# Editing a minibinder against ribosomal protein uS8

The target is the bacterial small ribosomal subunit protein uS8.

Target sequence: MMVNDPVADMFARIKNAINRRKEVIKIPGSKLKKSILELLKKEGYIADYSIEPINDYSYNFVVKLKYHKGKSVINDMIRISKPGRRIYKPHNDIPRILSGMGLTIVSTSKGIISHKEALKNKVGGEVIGFVY

Starting binder, 72 residues: GDSEKDKEKYAKAFEKFKKEVEEAEKVDEIKDKIKDFLKTIADSESAKVIEKGLDLVKGGDKLIEELLKRQQ

In silico complex, binder last:
Amino acid sequence: MMVNDPVADMFARIKNAINRRKEVIKIPGSKLKKSILELLKKEGYIADYSIEPINDYSYNFVVKLKYHKGKSVINDMIRISKPGRRIYKPHNDIPRILSGMGLTIVSTSKGIISHKEALKNKVGGEVIGFVY
Amino acid sequence: GDSEKDKEKYAKAFEKFKKEVEEAEKVDEIKDKIKDFLKTIADSESAKVIEKGLDLVKGGDKLIEELLKRQQ
């Protein structure tokens, strides 16, 4: 079955894995998902990820989840902008959550970056979602 | 639900959130209300609902900053 929102699918897979207390999961590969995983790793929400080839044209990410004292570092992931319902914000209007203690993922001309980097670089973009 | 019921649903959610944030006395209360509110509006199929909701979240976040300044 074709996935209509691959990013929402990735968020759901991560959340389901956390609920089952899994340490490692596989996620179908894509360049967009890779950029999001890089940001999650940089921000400390996942421990690591690697690429597992399937064939010449497809691959999986193998994602290592992060736990602290038996609890997941990720509490929730909320998809905001979706296919058919895109949400764009200028750099000075990108919403923060938890007084900036969470992560707002923004797709910009400079790549997939945090709200903090978007503000610093004065670039707006698509609000992919929140992680906290 | 039809379009009219959905509009009333989210209008009520917006008013409830505004009131809860306005009446909150502690930062943690506002944070919890933001989390719940985001989950509610994220289910909407309407970009206008999401955009209005995110504006309200921005207001709640500003209030958090103001309360944190008063705790110094």

Every structure and every effect on binding described here is a computed prediction, not a measurement.

## Step 1: lysine 31 to methionine, alanine 47 to lysine, lysine 58 to glutamine

The binder's Lys31, on helix 2, packs against target Leu98. On helix 3, Ala47 grazes target Arg85, Arg86 and Ile87, and Lys58 forms a salt bridge with target Asp93.

The variant's predicted hold on the target is stronger, and it becomes the parent for further edits. Met31 reaches target Met101 as well as Leu98, Lys47 packs on Ile87, and Gln58 gives up the salt bridge. Added nonpolar contact may outweigh that loss, though no edit can be credited alone.

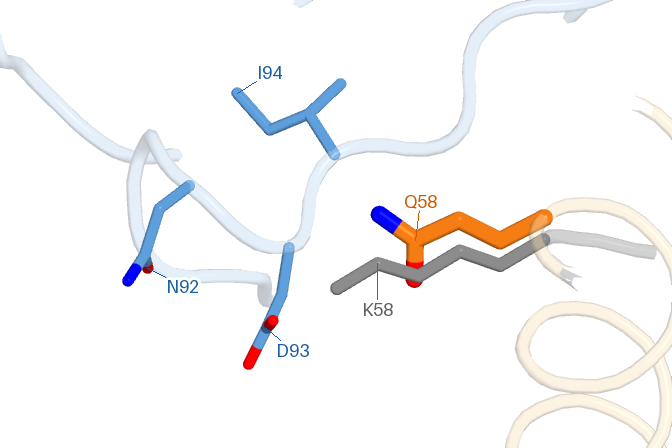
Lysine 58 to glutamine near target Asn92, Asp93 and Ile94, with the old side chain gray, the new one orange and target residues blue. The close-ups each come from a single predicted structure, whose polar contacts are dashed; the text follows the consensus of the predictions, so the two can differ.

## Step 2: serine 44 to tyrosine, valine 57 to glutamate, isoleucine 64 to serine, leucine 68 to glutamine

The binder's loop residue Ser44 makes a backbone hydrogen bond with target Arg85. On helix 3, Val57 brushes target Arg96 and Ile97, while Ile64 packs on Ser99 and Leu68 skims it.

This set is likely a major setback, and the parent stays. No reliable bound pose emerges. Making so much of helix 3 polar may remove packing that supports the fold or the interface.

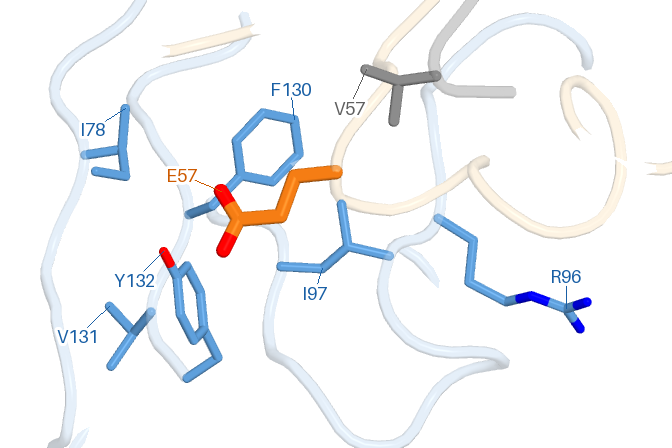
Valine 57 to glutamate, laid onto the parent's pose near target Arg96, Ile97 and Phe130.

## Step 3: glutamate 45 to proline, serine 46 to glycine, isoleucine 50 to valine, glutamine 58 to valine

The binder's loop residues Glu45 and Ser46 lie at the edge of target Arg85. Ile50 packs on target Arg85 and Ile87, and Gln58 lightly touches Asn92 through Ile94.

The prediction ranks this variant far below the parent, and it is dropped. Its placement is uncertain. Proline restricts a backbone and glycine loosens it, so the pair could reshape the loop beside target Arg85.

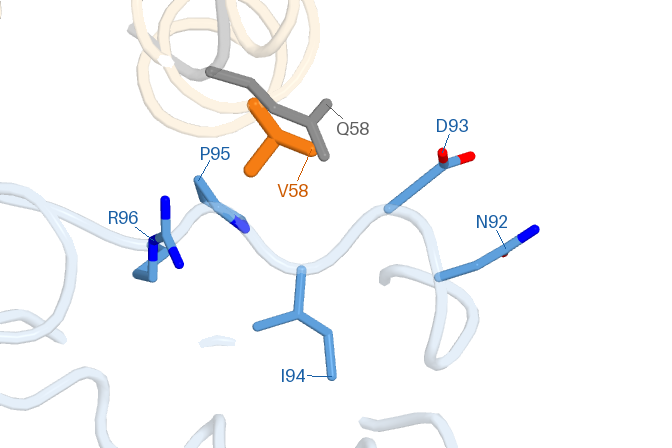
Glutamine 58 to valine, laid onto the parent's pose near target Asn92 through Arg96.

## Step 4: leucine 38 to isoleucine, isoleucine 50 to tyrosine, aspartate 61 to glutamate

Binder Leu38 rests on target Phe130, and Ile50 on Arg85 and Ile87. Binder Asp61 pairs with target Arg96 and hydrogen bonds to the backbone of Leu98 and Ser99.

With these edits, computed binding comes out much weaker than for the parent, which is kept. There is no dependable pose to inspect. Tyrosine may be too bulky at 50, and the longer glutamate may misplace its charge.

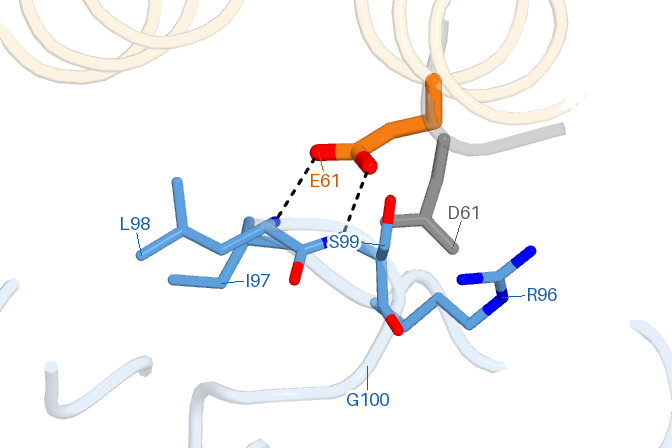
Aspartate 61 to glutamate beside target Arg96 through Gly100.

## Step 5: methionine 31 to serine, lysine 47 to arginine, glutamate 65 to phenylalanine

Binder Met31 covers target Leu98 and Met101, Lys47 lies on Ile87, and Glu65 forms a salt bridge with Arg96.

In the prediction, this combination appears to compromise binding severely, so it is discarded. The binder finds no settled position. Serine is probably too small to cover the nonpolar patch, and phenylalanine cannot replace a salt bridge.

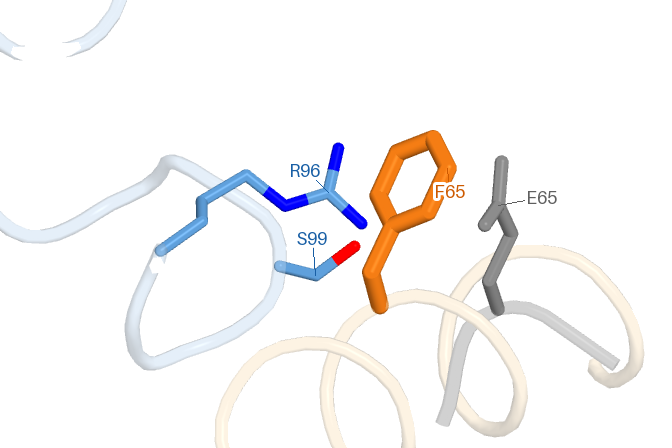
Glutamate 65 to phenylalanine, laid onto the parent's pose near target Arg96 and Ser99.

## Step 6: lysine 35 to methionine, lysine 39 to leucine, leucine 54 to isoleucine

On helix 2, binder Lys35 packs on target Leu98 and Tyr132, and Lys39 pairs with Asp76. Binder Leu54 sits against target Lys89, Pro95 and Phe130.

When these edits are applied, modelled binding should weaken sharply, so the parent stands. Met35 and Leu39 reach target Ile78, but Ile54 keeps only Pro95, and the salt bridges to Asp76 and Lys89 disappear. The new nonpolar contact apparently cannot repay those losses.

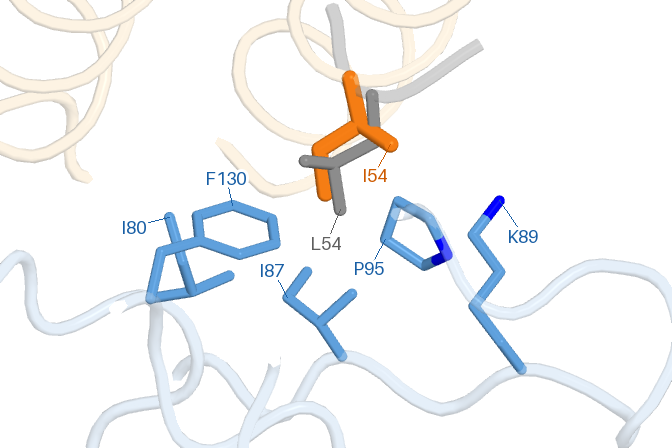
Leucine 54 to isoleucine among target Ile87, Lys89, Pro95 and Phe130.

## Step 7: leucine 38 to isoleucine, lysine 39 to valine, glutamate 45 to isoleucine, leucine 54 to isoleucine

Binder Leu38 and Leu54 both press on target Phe130. Lys39 pairs with target Asp76, and Glu45 grazes Arg85.

This variant's predicted grip is far weaker, and it is set aside. Its pose is unresolved. Valine cannot pair with Asp76, and isoleucine, which branches closer to the backbone than leucine, may fit poorly around Phe130.

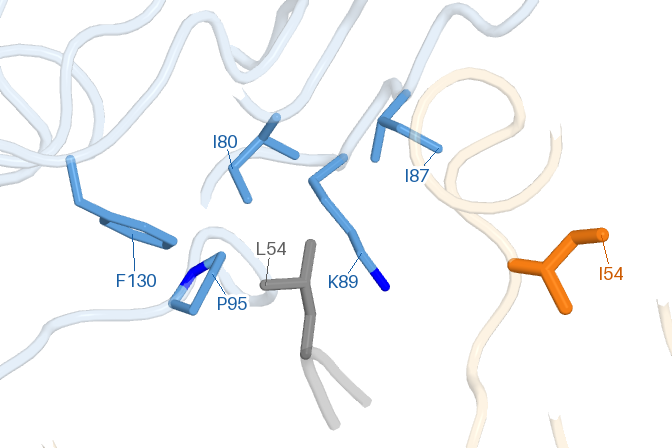
Leucine 54 to isoleucine, laid onto the parent's pose near target Lys89, Pro95 and Phe130.

## Step 8: glutamate 45 to isoleucine, glutamate 51 to arginine, glutamine 58 to glutamate

These binder residues make only glancing contacts: Glu45 with target Arg85, Glu51 with Ile87 and Lys89, and Gln58 with Asn92 through Ile94.

The edits are likely a large step backward, and the parent remains. No trustworthy pose is found, but repulsion is plausible: Arg51 would sit near target Lys89, and Glu58 near Asp93.

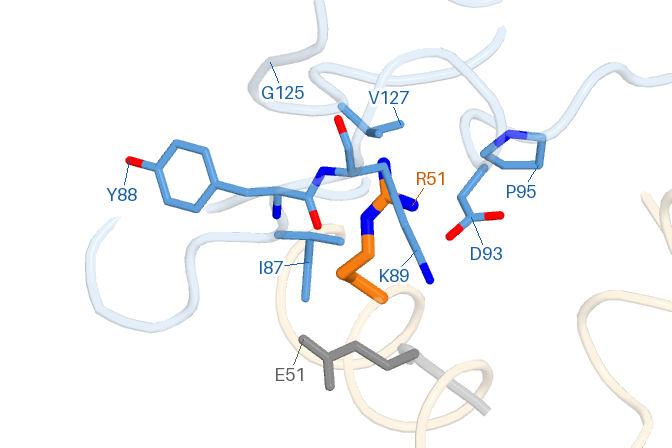
Glutamate 51 to arginine, laid onto the parent's pose near target Ile87, Lys89 and Asp93.

## Step 9: aspartate 28 to glutamine, glutamate 51 to asparagine, leucine 68 to methionine

Binder Asp28 has no lasting contact with the target. Glu51 skims target Ile87 and Lys89, and Leu68 skims Ser99.

The prediction places this variant above the parent, which it replaces. Asn51 hydrogen bonds to target Lys89, while Gln28 and Met68 add no contact. The short amide's bond is the visible gain and a possible cause.

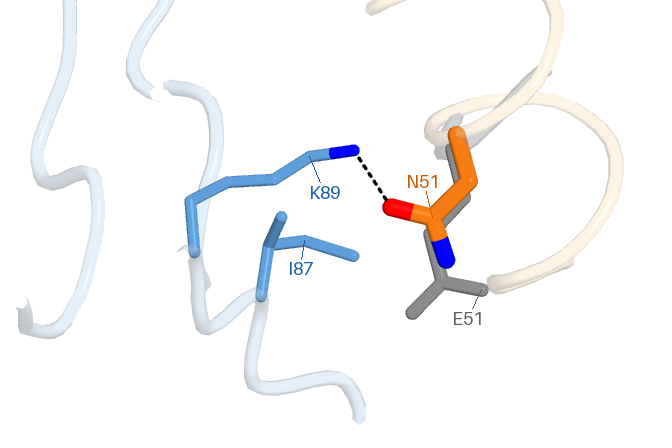
Glutamate 51 to asparagine beside target Ile87 and Lys89.

## Step 10: phenylalanine 14 to leucine, methionine 31 to tyrosine, isoleucine 50 to valine, valine 57 to isoleucine

Binder Phe14, on helix 1, makes no steady target contact. Met31 packs on target Leu98 and Met101, Ile50 packs on Arg85 and Ile87, and Val57 brushes Arg96 and Ile97.

Computed binding comes out stronger than for the parent, and these edits are carried forward. Tyr31 keeps methionine's partners and adds packing and a hydrogen bond with target Ser99, which may explain the gain. Val50 preserves its packing, so it is unlikely to have caused step 3's result alone. Leu14 and Ile57 change little, while binder Asp61 loses its bonds to the target backbone.

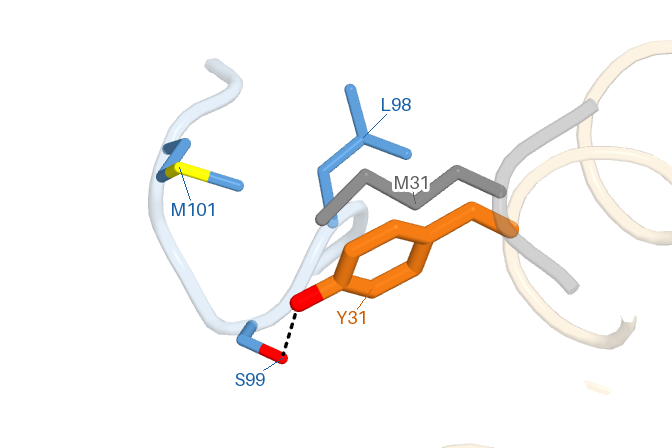
Methionine 31 to tyrosine against target Leu98, Ser99 and Met101.

## Step 11: lysine 35 to alanine, alanine 42 to serine, lysine 47 to isoleucine

Binder Lys35 lies across target Leu98 and Tyr132, and Lys47 on Ile87. Ala42 makes backbone hydrogen bonds with target Lys82 and Arg85.

By the calculation, these edits appear to damage binding badly, and they are dropped. Ser42 and Ile47 keep the old contacts, but Ala35 falls short of target Leu98, and binder Tyr31 stops packing on Ser99. Lysine's long nonpolar stem may be what matters at 35.

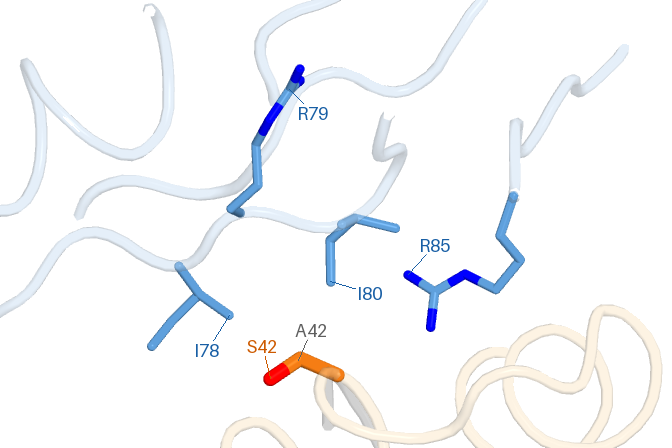
Alanine 42 to serine near target Ile78, Ile80 and Arg85.

## Step 12: serine 3 to glutamate, isoleucine 34 to threonine, glycine 59 to glutamate

Binder Ser3 and Gly59 have no regular target partners, and Ile34 just reaches target Ile97.

With these edits applied, predicted binding should persist about unchanged, and the parent is retained. Thr34 still grazes Ile97, and neither glutamate engages the target, which fits the neutral result.

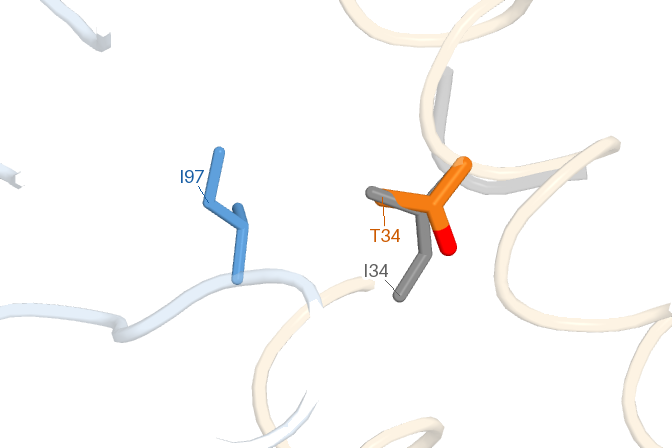
Isoleucine 34 to threonine beside target Ile97.

## Step 13: tyrosine 31 to isoleucine, asparagine 51 to serine, methionine 68 to lysine

Binder Tyr31 covers target Leu98, Ser99 and Met101 and hydrogen bonds to Ser99. In this parent, Asn51 only brushes target Ile87 through Lys89, and Met68 skims Ser99.

The variant's modelled hold is essentially the same, so the parent stays. Ile31 keeps only target Leu98, but Ser51 hydrogen bonds to Lys89, Lys68 bonds to Ser99, and binder Leu54 gains Val127. Gains and losses may cancel.

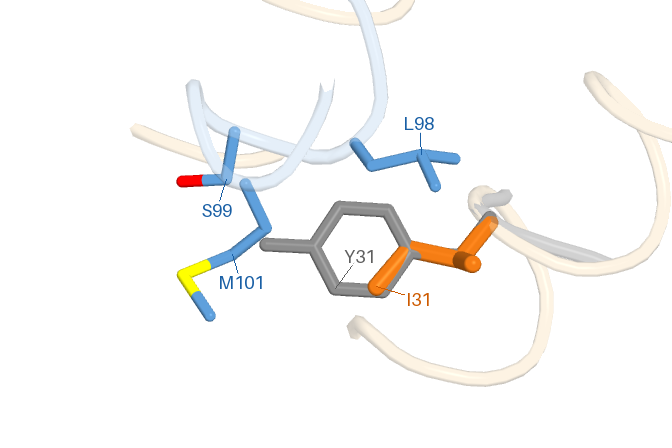
Tyrosine 31 to isoleucine against target Leu98, Ser99 and Met101.

## Step 14: tyrosine 31 to phenylalanine, isoleucine 34 to leucine, valine 50 to isoleucine, aspartate 61 to asparagine

Binder Tyr31 hydrogen bonds to target Ser99, Ile34 grazes Ile97, Val50 packs on Arg85 and Ile87, and Asp61 pairs with Arg96.

This set is likely a serious setback and is not kept. Leu34 packs on target Ile97 and Ile50 keeps its partners, but Phe31 loses Ser99. Asn61 trades its salt bridge for hydrogen bonds to the target backbone, and binder Asp55 parts from Lys89. The lost charge pairs are a plausible cause, since step 13 tolerates losing the tyrosine.

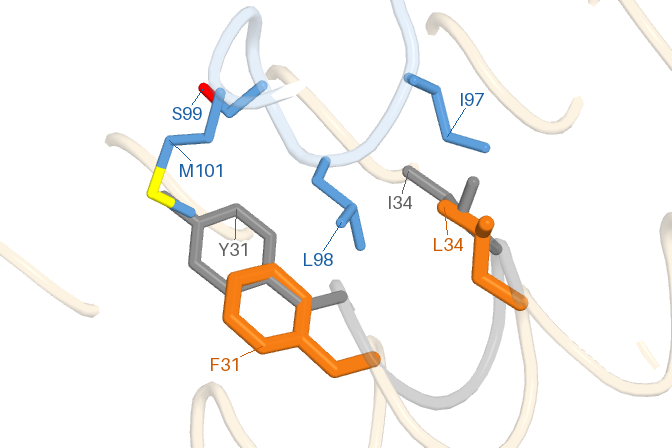
Tyrosine 31 to phenylalanine and isoleucine 34 to leucine near target Ile97, Leu98, Ser99 and Met101.

## Step 15: leucine 38 to glutamate, aspartate 43 to asparagine, glutamate 45 to aspartate, glutamine 58 to asparagine

Binder Leu38 packs on target Phe130, Asp43 skirts Lys82 and Arg85, and Glu45 skirts Arg85. Gln58 now hydrogen bonds to the backbone of target Asn92 and packs on Asp93.

The prediction puts this variant far behind the parent, which stands. Glu38 touches target Ile78 and Phe130 and hydrogen bonds to Tyr132, but burying a charge among these side chains is probably costly. The shorter Asn58 shifts to target Pro95, and binder Asp55 sits close to the like-charged Asp93.

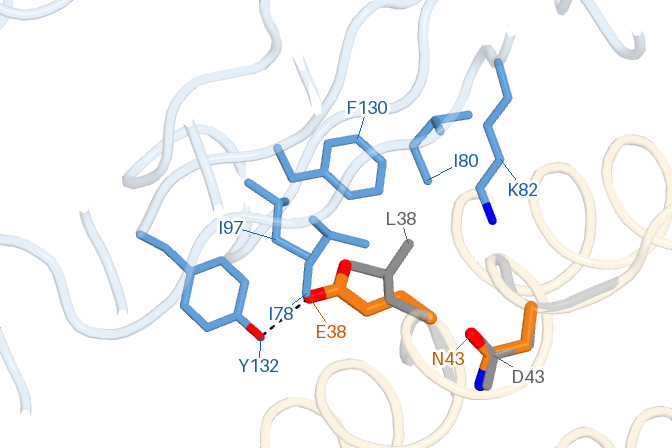
Leucine 38 to glutamate and aspartate 43 to asparagine near target Ile78, Lys82, Phe130 and Tyr132.

## Step 16: lysine 47 to isoleucine, aspartate 55 to glutamate, glutamine 58 to leucine

Binder Lys47 rests on target Ile87, Asp55 pairs with Lys89, and Gln58 engages Asn92 and Asp93.

Predicted binding comes out far weaker than for the parent, and the edits are discarded. Ile47 moves to target Arg85, Glu55 loses steady contact, and Leu58 packs on Asp93 without bonding to Asn92. Those lost polar links probably contribute.

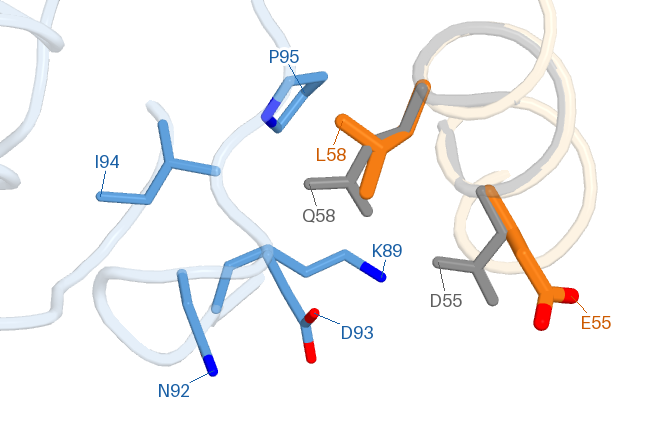
Glutamine 58 to leucine and aspartate 55 to glutamate near target Lys89, Asn92 and Asp93.

## Step 17: leucine 38 to isoleucine, valine 50 to alanine, aspartate 55 to glutamate

Binder Leu38 contacts target Phe130, Val50 contacts Arg85 and Ile87, and Asp55 pairs with Lys89.

In the modelled complex, these edits appear to weaken binding, so the parent is kept. Ile38 adds target Ile78 and Ile97, and Ala50 keeps its partners, but binder Ala42 loses its bond to Arg85. Glu55 again misses target Lys89, suggesting that side-chain length matters as well as charge.

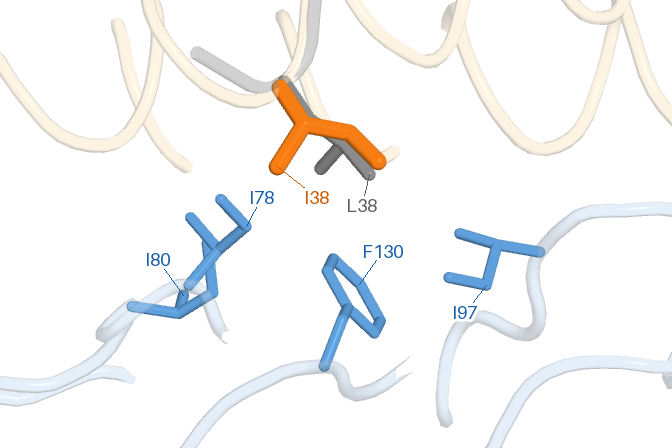
Leucine 38 to isoleucine among target Ile78, Ile80, Ile97 and Phe130.

## The final design

The best design comes from step 10 and includes the edits carried through steps 1 and 9. It is predicted to bind far better than the start, with a confidently modelled interface.

Final sequence: GDSEKDKEKYAKALEKFKKEVEEAEKVQEIYDKIKDFLKTIADSESKKVVNKGLDLIQGGDKLIEELMKRQQ

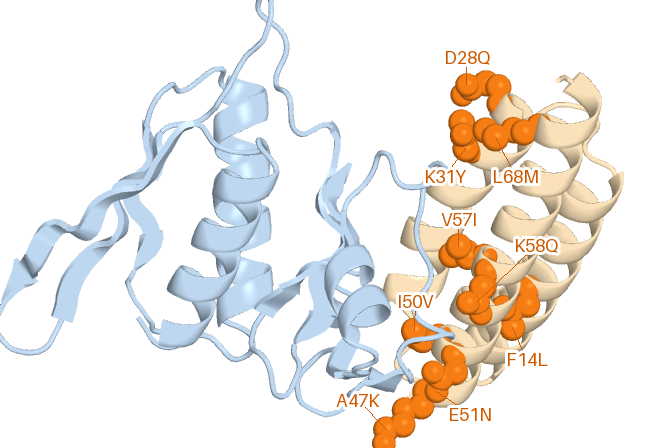
The final complex, with the target pale blue, the binder pale orange and side chains that differ from the start as orange spheres.

## What this target wants from a binder

Because edits always come in groups, each preference is an inference. The predictions favor leucines at binder positions 38 and 54 against target Phe130, and valine or isoleucine at 50 against Arg85 and Ile87. Position 31 suits a large side chain over target Leu98 and Met101, with tyrosine also reaching Ser99. Lysines at 35 and 47 supply long stems for packing.

Around this packing, the predictions favor matched charges: binder Lys39 with target Asp76, Asp55 with Lys89, and Asp61 and Glu65 with Arg96. They also favor glutamine at 58, asparagine or serine at 51, and backbone hydrogen bonds from binder positions 42 and 44 to target Arg85.

They disfavor variants that trade salt bridges for nonpolar contact, bury a charge at 38, lengthen the aspartates, put isoleucine at 38 or 54, place like charges together, or add proline and glycine to the loop between helices 2 and 3.